User: One leucine on a target helix stands out, because much of the binder's greasy face gathers around it. The target is a BLUF domain-containing protein from Hymenobacter, and the binder is a 73-residue miniprotein. What are we looking at?
Target sequence: MHHIIYLSQATIPFNEAQLQHLLTQARDFNQMHQVTGMLLYGNDQFFQVLEGEKATVQLLYAHISQDPRHRDVITYADKAIPKRAFMDWSMAFQALPPQQLIEFAGYISPAEVQLERTNLGQADTLLLQLLRSFVLPEGS
Starting binder, the first baseline: RDYFRLDGKEEDGKLKISANQNEDFPNLRAEEKSATEDEATFVLKDNDEALLTLSFKKEDSGTWRLVGVKPEQ

Expert: That leucine is the target's Leu126. Binder residues Phe4, Phe25, Leu28, Leu44, Leu51 and Leu52 all lie against it. Target Leu127, Leu130 and Phe134 extend the greasy surface along the helix, while Gln122 and Gln129 offer polar groups. At the edges sit the charged target residues Glu116, Arg132 and Glu138. BLUF domains are known as flavin-binding sensors of blue light. Structures and outcomes here are all computed; no experiment has tested any of these effects, so treat them as a model's predictions.

User: Take a variant with Leu6→Arg/Leu66→Asp/Val69→Tyr, all on the binder's strands. What do the old residues do, and what changes?

Expert: In the baseline, Leu6 packs against target Leu130, Leu66 against Phe134, and Val69 against Tyr76 and Leu127. Predicted affinity is lower with the three mutations together. The binder shifts in the modelled pose: Arg6 and Asp66 both lie against Phe134, and Tyr69 reaches Phe134 as well as Tyr76 and Leu127. Binder Tyr3 loses Arg132, and Phe4 loses Leu126 and Gln129. Placing charges on a largely greasy surface probably contributes, but the variant can't separate the three effects. The baseline stays.

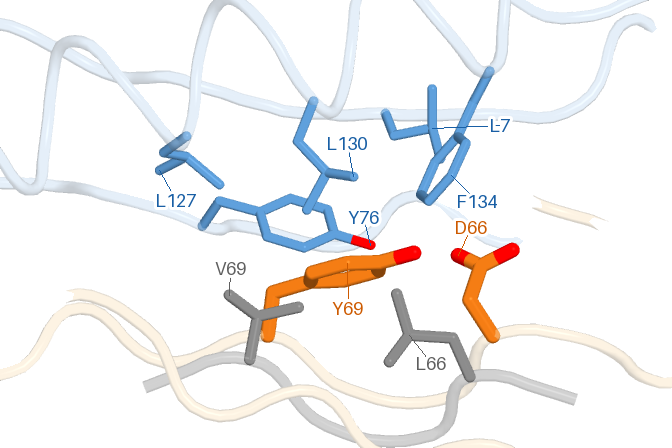
Val69→Tyr and Leu66→Asp near target Leu7, Tyr76, Leu127, Leu130 and Phe134, with old side chains gray, new ones orange and target residues blue. Dashes in these pictures mark polar contacts in a single prediction; only those that persist from model to model count as bonds in the text.

User: Leu54 is on strand 5 and only grazes target Leu130. What about Leu54→Trp?

Expert: This mutation is expected to hurt. The model no longer places the binder reliably, so there are no trustworthy new contacts to read. Tryptophan is much bulkier than leucine, and a likely explanation is that the extra size doesn't fit here. The baseline keeps Leu54.

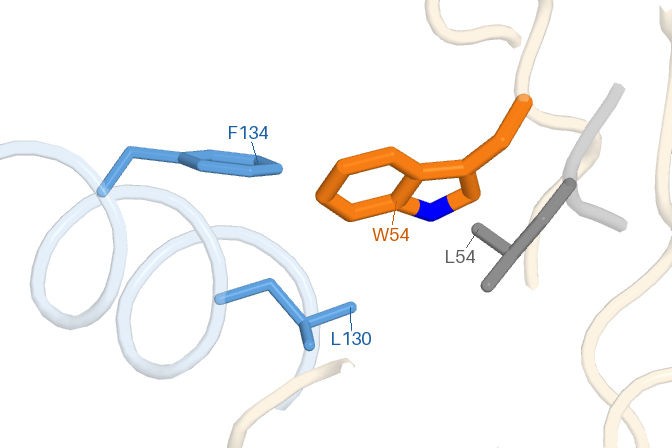
Leu54→Trp, shown with target Leu130 and Phe134.

User: Now the loop residue Asp24. It hydrogen-bonds to target Gln129 but also lies against Glu116, another acid. What does Asp24→Ala do?

Expert: Predicted binding is improved, and since this is a single mutation, the gain belongs to it. Ala24 still packs against Glu116 but gives up the hydrogen bond to Gln129. Elsewhere, binder Asp2 comes close to target Glu138, which is a new pairing of like charges. The gain probably reflects relief of the repulsion between Asp24 and Glu116, outweighing the lost hydrogen bond. Ala24 is carried forward in the new baseline.

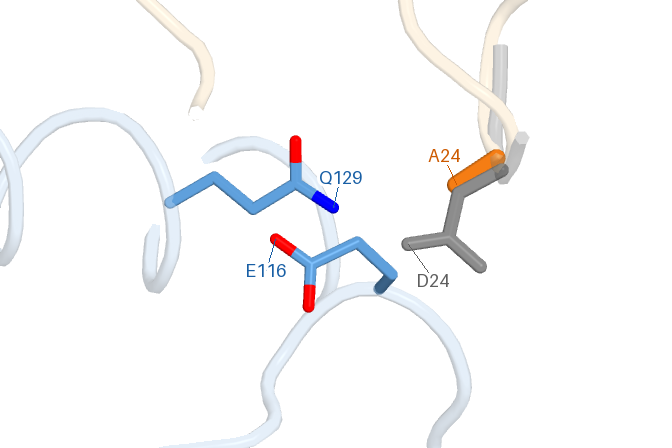
Asp24→Ala beside target Glu116 and Gln129.

User: With Ala24 in place, consider Leu52→Phe on strand 5. Leu52 packs against target Leu126 and Leu127. Would an aromatic ring serve there?

Expert: Predicted affinity is much lower. The modelled complex becomes unreliable, so Phe52 can't be assigned contacts. Both side chains are greasy, which makes the ring's different size and shape a more plausible problem than polarity. Leu52 remains in the baseline.

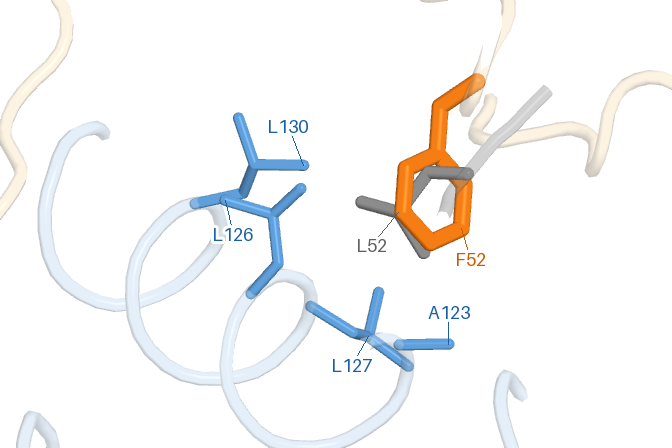
Leu52→Phe with target Ala123, Leu126, Leu127 and Leu130.

User: Next, Tyr3→Arg/Pro71→Leu. Tyr3 is in a loop against target Arg132 and Glu138; Pro71, on strand 6, only brushes Ala123, Asp124 and Leu127. What happens?

Expert: Together the mutations are expected to help. The side chain of Arg3 hydrogen-bonds to the target backbone at Pro110, Ala111 and Val113. It also packs against Arg132 and Glu138, although its charge matches that of Arg132. Leu71 now packs properly against Ala123, Asp124 and Leu127, and the side chain of binder Gln73 gains a hydrogen bond to the backbone of Ala123. Asp2 moves out of Glu138's reach, while Val69 loses a contact with Leu130. New polar contacts at one end and greasy ones at the other could both contribute, but the pair doesn't show how much each matters. Arg3 and Leu71 join Ala24 in the baseline.

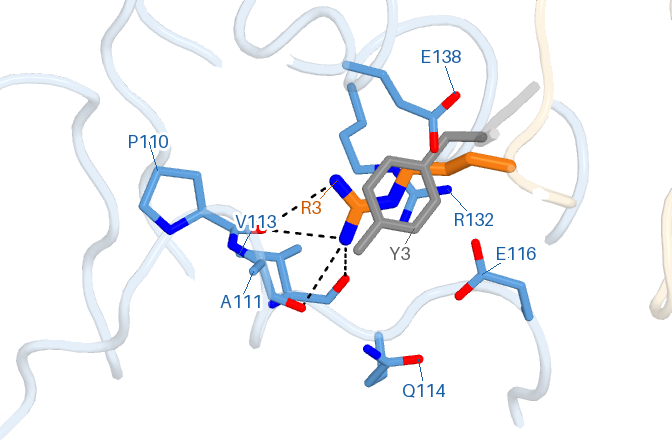
Tyr3→Arg near target Pro110, Ala111, Val113, Gln114, Glu116, Arg132 and Glu138.

User: Val69, on strand 6, now packs against target Tyr76. Does Val69→Ile change the prediction?

Expert: Predicted binding is essentially unchanged. Ile69 touches Leu127 and Leu130 as well as Tyr76, but Leu71 loses its contact with Ala123. The slightly longer greasy side chain reaches further without a clear net gain, perhaps because of that loss. The baseline keeps Val69.

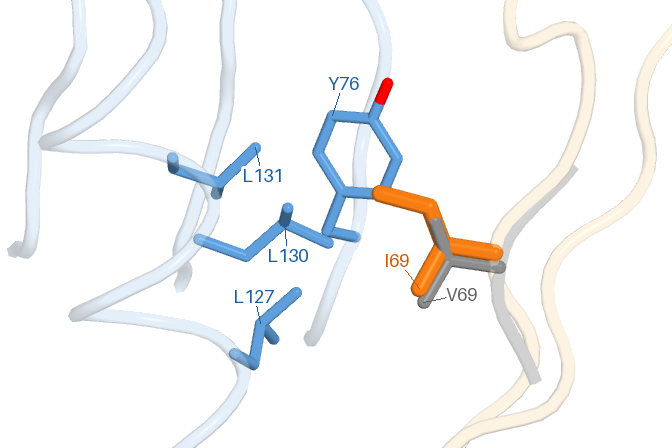
Val69→Ile among target Tyr76, Leu127, Leu130 and Leu131.

User: What about Arg3→Pro/Leu71→Ile? Arg3 makes those backbone hydrogen bonds and lies against target Arg132 and Glu138, while Leu71 packs against Ala123, Asp124 and Leu127.

Expert: Predicted affinity is lower. Pro3 merely skims Glu116, Arg132 and Glu138, and Ile71 keeps only Leu127. Gln73 also loses its hydrogen bond to the backbone of Ala123. Binder Arg5 forms a salt bridge with Glu138, but that doesn't rescue the variant. Proline's side chain cannot replace arginine's hydrogen bonds, which likely matters, though the change at 71 may share the blame. Arg3 and Leu71 stay.

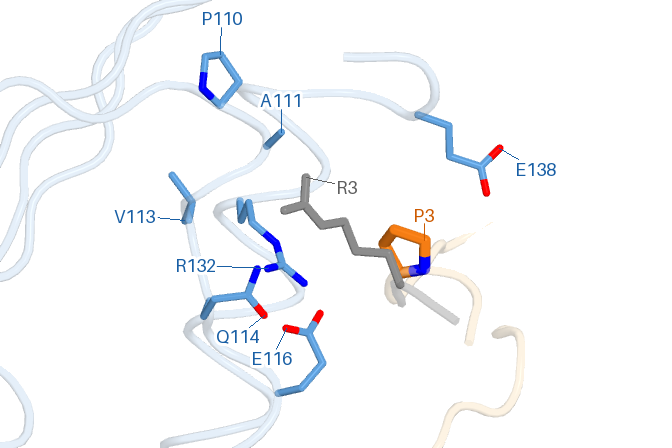
Arg3→Pro near target Pro110, Ala111, Val113, Gln114, Glu116, Arg132 and Glu138.

User: Try the two chain ends: Arg1→Lys/Gln73→Gly. Arg1 just brushes target Glu138, and Gln73 packs on Ala123 while hydrogen-bonding to its backbone.

Expert: Predicted binding is about the same. Lys1 keeps the positive charge and the same light touch on Glu138. Gly73 has no side chain to make the old hydrogen bond and only grazes Ala123. The model therefore seems to put little weight on that bond, unless the lysine offsets its loss. Neither mutation is adopted.

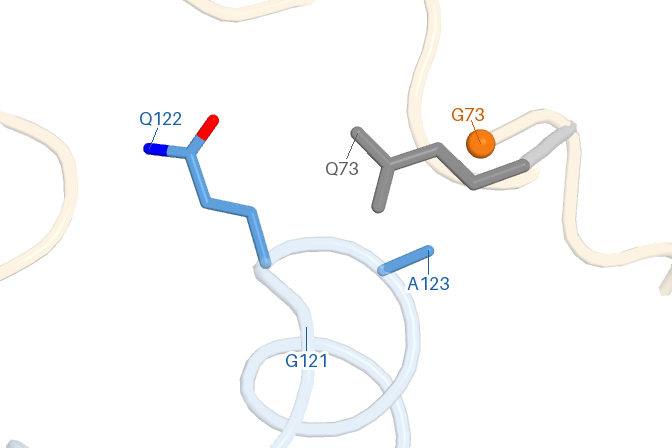
Gln73→Gly beside target Gly121, Gln122 and Ala123.

User: Suppose the charge at position 3 is reversed, in Arg3→Glu/Asp46→Ser. Arg3 still has its backbone hydrogen bonds and its packing on target Arg132 and Glu138; Asp46, on strand 4, lightly touches Gln122.

Expert: This pair is expected to hurt. Glu3 lies lightly near Glu116 and Glu138, and Ser46 has no lasting contact. Ala24 loses Glu116, Phe25 loses Gln129 and Leu51 loses Gln122. In return, Leu6 and Leu54 pack against Leu130, and the binder's own backbone at Leu66 hydrogen-bonds to Tyr76. An acid near two target acids is probably unfavorable, though the serine isn't tested separately. The baseline is unchanged.

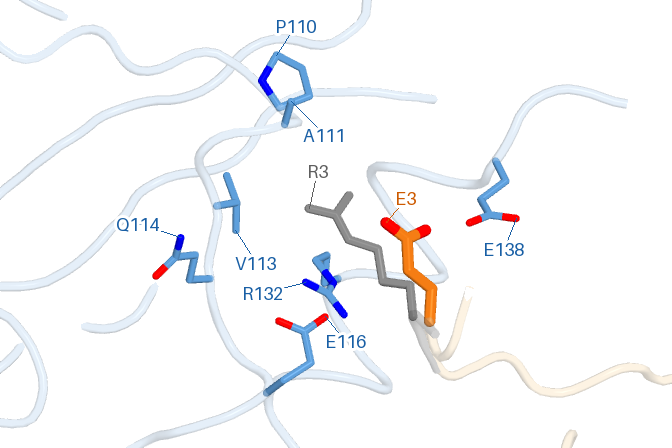
Arg3→Glu near target Pro110, Ala111, Val113, Gln114, Glu116, Arg132 and Glu138.

User: Leu66, on strand 6, packs against target Phe134. How does the smaller greasy side chain in Leu66→Val compare?

Expert: It leaves predicted affinity about level. Val66 still packs against Phe134, so a likely reading is that either greasy side chain satisfies this spot. Leu66 stays in the baseline for now.

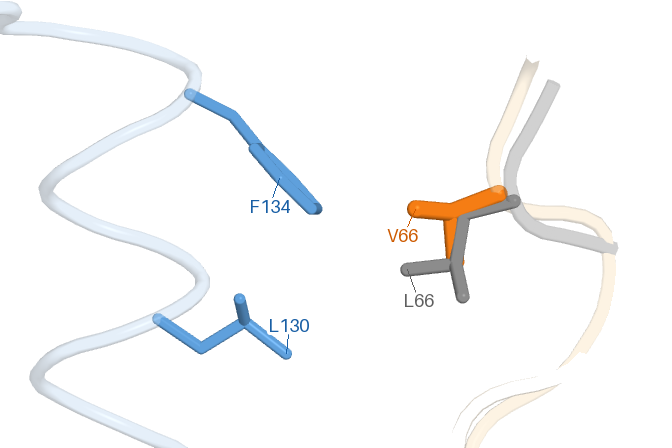
Leu66→Val facing target Leu130 and Phe134.

User: A broader variant is Leu44→Ala/Leu52→Met/Leu66→Tyr. In the baseline, Leu44 packs against target Leu126, Leu52 against Ala123, Leu126 and Leu127, and Leu66 against Phe134.

Expert: Predicted binding is greatly reduced, and the model can't settle on a dependable complex. Shrinking Leu44 to alanine removes greasy bulk facing Leu126, one possible cause among several. With three mutations at once, the damage can't be assigned to any of them. All three leucines remain.

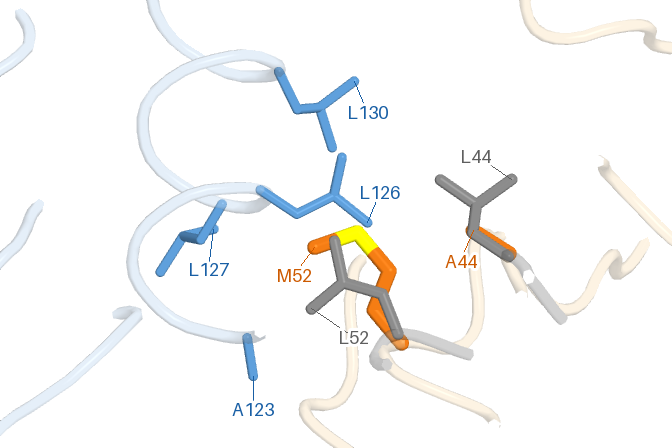
Leu52→Met and Leu44→Ala with target Ala123, Leu126, Leu127 and Leu130.

User: Is an aromatic ring needed at loop residue Phe4, which packs against target Leu126, Gln129 and Leu130? Consider Phe4→Leu.

Expert: The prediction barely moves. Leu4 touches the same target residues, suggesting that a greasy side chain is enough and the ring isn't essential. Around it, Leu6 and Leu54 gain Leu130 and Val69 gains Leu127, while Ala24 loses Glu116 and Leu71 loses Leu127. Phe4 stays in the baseline.

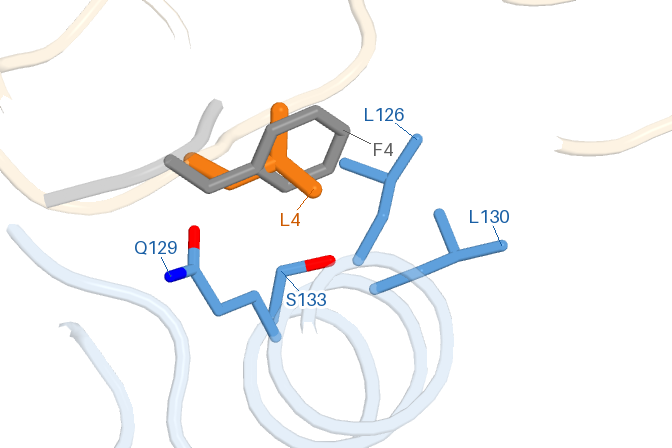
Phe4→Leu near target Leu126, Gln129, Leu130 and Ser133.

User: Now combine Asp2→Glu/Leu66→Val/Val69→Ile. Asp2 is a loop residue without a steady target contact; Leu66 packs against target Phe134, and Val69 against Tyr76.

Expert: Predicted affinity is higher. Glu2 still lacks a steady contact, Val66 keeps Phe134, and Ile69 packs against Tyr76, Leu127 and Leu130. Ala24 loses Glu116 and Leu71 loses Ala123. The valine and isoleucine each leave the prediction about level when tried alone, so the gain may come from the combination or from Glu2, which isn't tested alone. The contacts don't settle it. Glu2, Val66 and Ile69 all enter the baseline.

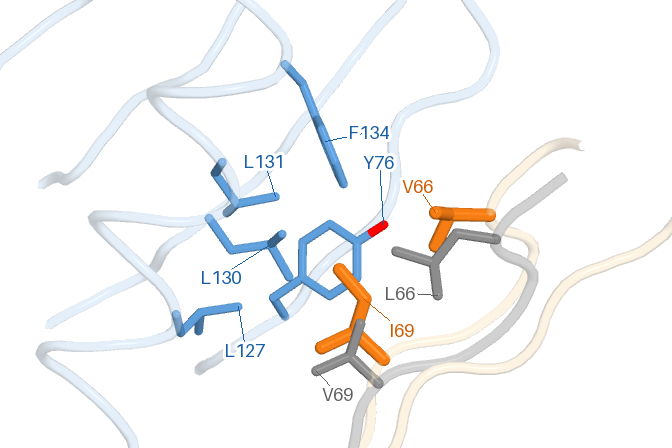
Val69→Ile and Leu66→Val around target Tyr76, Leu127, Leu130, Leu131 and Phe134.

User: From that baseline, what about Ala24→Ile/Leu51→Val? Ala24 now only brushes target Glu116 and Gln129, while Leu51, on strand 5, packs against Gln122, Ala123 and Leu126.

Expert: Predicted binding is much reduced. Ile24 packs against Glu116, and Val51 holds on to all of Leu51's target contacts. Leu71 even regains Ala123, though Leu52 loses Leu127. These modest changes don't explain so large a drop, and the pair leaves open which mutation is responsible. Ala24 and Leu51 remain.

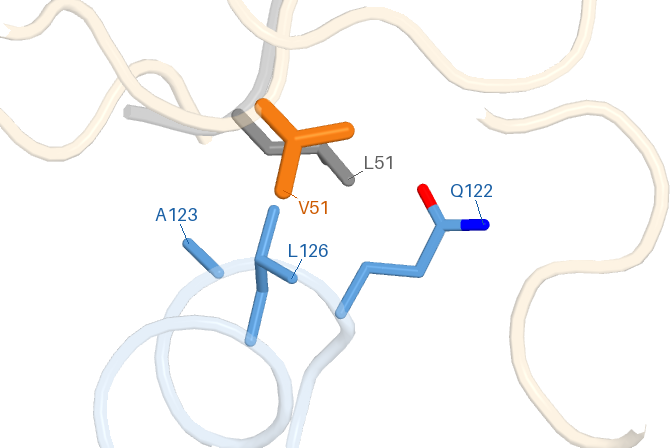
Leu51→Val against target Gln122, Ala123 and Leu126.

User: Consider two acids instead: Glu37→Lys/Asp46→Asn. Glu37 is in a loop without a steady contact, and Asp46 grazes target Gln122.

Expert: No real change is predicted. Lys37 remains without a steady contact and Asn46 still just touches Gln122. The simplest inference is that neither charge matters much to this interface. The baseline stays as it is.

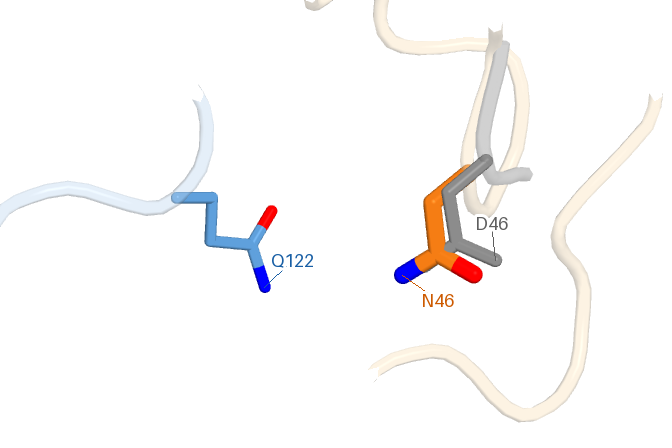
Asp46→Asn beside target Gln122.

User: What follows from Asn22→Leu/Glu49→Met/Leu54→Lys? Asn22, in a loop, hydrogen-bonds to target Gln129; Glu49 skims Gln122; Leu54 now packs against Leu130.

Expert: The combination is expected to hurt badly, with no modelled arrangement reliable enough to give new contacts. Leucine at 22 cannot make asparagine's side-chain hydrogen bonds, and lysine at 54 brings charge to a greasy contact. Either could contribute, but the variant doesn't isolate them. The baseline keeps all three original residues.

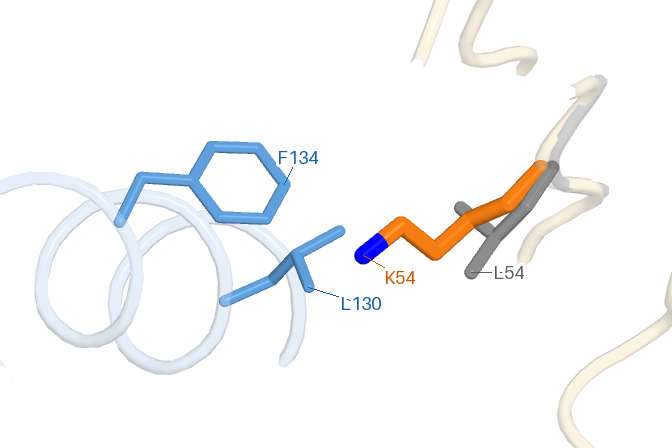
Leu54→Lys near target Leu130 and Phe134, with the variant laid onto the earlier design's pose.

User: How sensitive is the site to subtler swaps, as in Leu44→Ile/Glu49→Asp/Leu71→Ile? Leu44 packs against target Leu126, Glu49 brushes Gln122, and Leu71 packs against Leu127.

Expert: Predicted affinity is lower. Yet Ile44 keeps Leu126, Asp49 still brushes Gln122, and Ile71 keeps Leu127. The visible difference is at Arg3: its side chain loses the hydrogen bonds to the backbone of Ala111 and Val113 and gains one to the backbone of Leu136. That rearrangement may contribute, but the direct contacts of the mutated residues don't explain the result. The leucines and Glu49 stay.

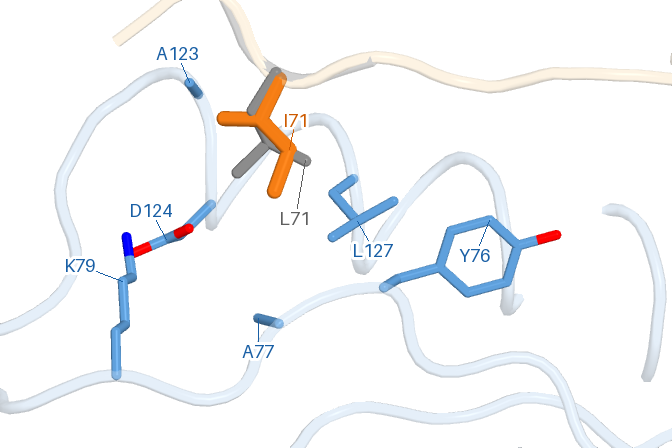
Leu71→Ile with target Tyr76, Ala77, Lys79, Ala123, Asp124 and Leu127.

User: What about Asp7→Val/Asp46→Asn? Asp7 is on strand 1 without a steady target contact, and Asp46 only touches target Gln122 lightly.

Expert: Predicted binding holds level. Val7 gains no steady contact, and Asn46 repeats the same faint touch on Gln122. Residues this loosely connected to the target probably have little direct influence. Neither mutation is carried forward.

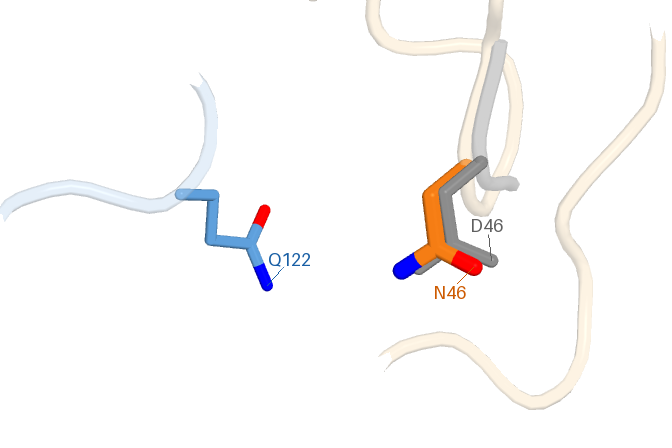
Asp46→Asn with target Gln122.

User: Consider Leu28→Asp/Gln73→His. Leu28, on strand 3, packs against target Leu126, and Gln73 packs on Ala123 while hydrogen-bonding to its backbone.

Expert: Predicted affinity falls sharply, and the modelled binding pose is no longer dependable. An acid in place of leucine would face greasy Leu126, a likely source of trouble, but histidine's effect isn't separated from it. The baseline survives unchanged.

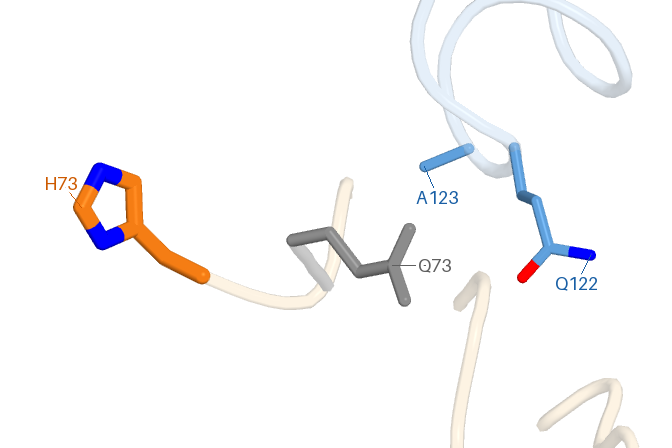
Gln73→His near target Gln122 and Ala123, with the variant laid onto the earlier design's pose.

User: Which design is best overall, then?

Expert: The best is the baseline that gained Glu2, Val66 and Ile69, on top of Ala24, Arg3 and Leu71. Its predicted affinity is far higher than the starting design's, and its modelled interface is confident.
Best design: RERFRLDGKEEDGKLKISANQNEAFPNLRAEEKSATEDEATFVLKDNDEALLTLSFKKEDSGTWRVVGIKLEQ

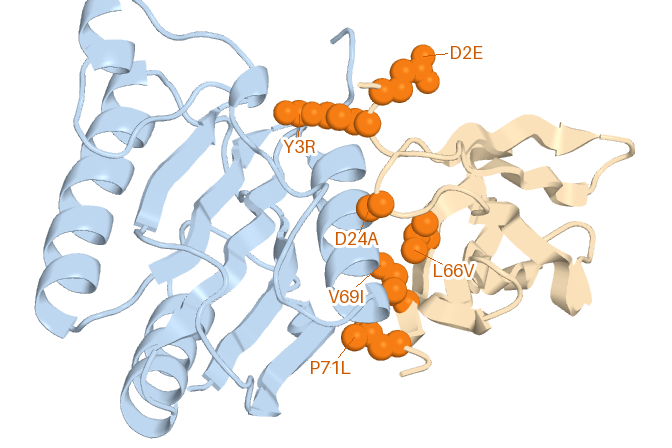
The whole final complex, with the target pale blue, the binder pale orange and the side chains that differ from the start as orange spheres.

User: What does this target want from a binder?

Expert: The predictions favor a close-fitting greasy core over target Leu126, Leu127 and Leu130. In the best design, binder Phe25, Leu28, Leu44, Leu51, Leu52 and Leu54 supply much of it. Keep leucine at 52: phenylalanine alone is predicted to be very damaging, and methionine appears only in a failing combination. Keep it at 54 too, where tryptophan alone hurts and lysine belongs to another poor combination. Leucine is also the safer choice at 28, 44 and 51, though their replacements were only tried alongside other mutations. Position 4 is more forgiving, accepting phenylalanine or leucine.

Along strand 6, valine or leucine at 66 suits Phe134, and valine or isoleucine at 69 suits the surface around Tyr76 and Leu127. Aspartate and tyrosine at 66, and tyrosine at 69, occur only in losing combinations. Leucine at 71 looks preferable to isoleucine, again without an isolated test.

At the polar edge, arginine at 3 can hydrogen-bond to the target backbone around Pro110 to Val113. Proline and glutamate there both accompany losses, so neither looks promising. Near Glu116, avoid an acid at 24; small alanine is favored, while isoleucine remains doubtful. Asparagine at 22 offers a hydrogen bond to Gln129 worth keeping. The one from Gln73 seems less critical, since glycine is tolerated there alongside a lysine at position 1.

Above all, more contact isn't automatically better: some variants keep their contacts and still lose predicted affinity. Favor side chains that fit the greasy helix, keep charge off it, and match the polar edge without placing acid against acid.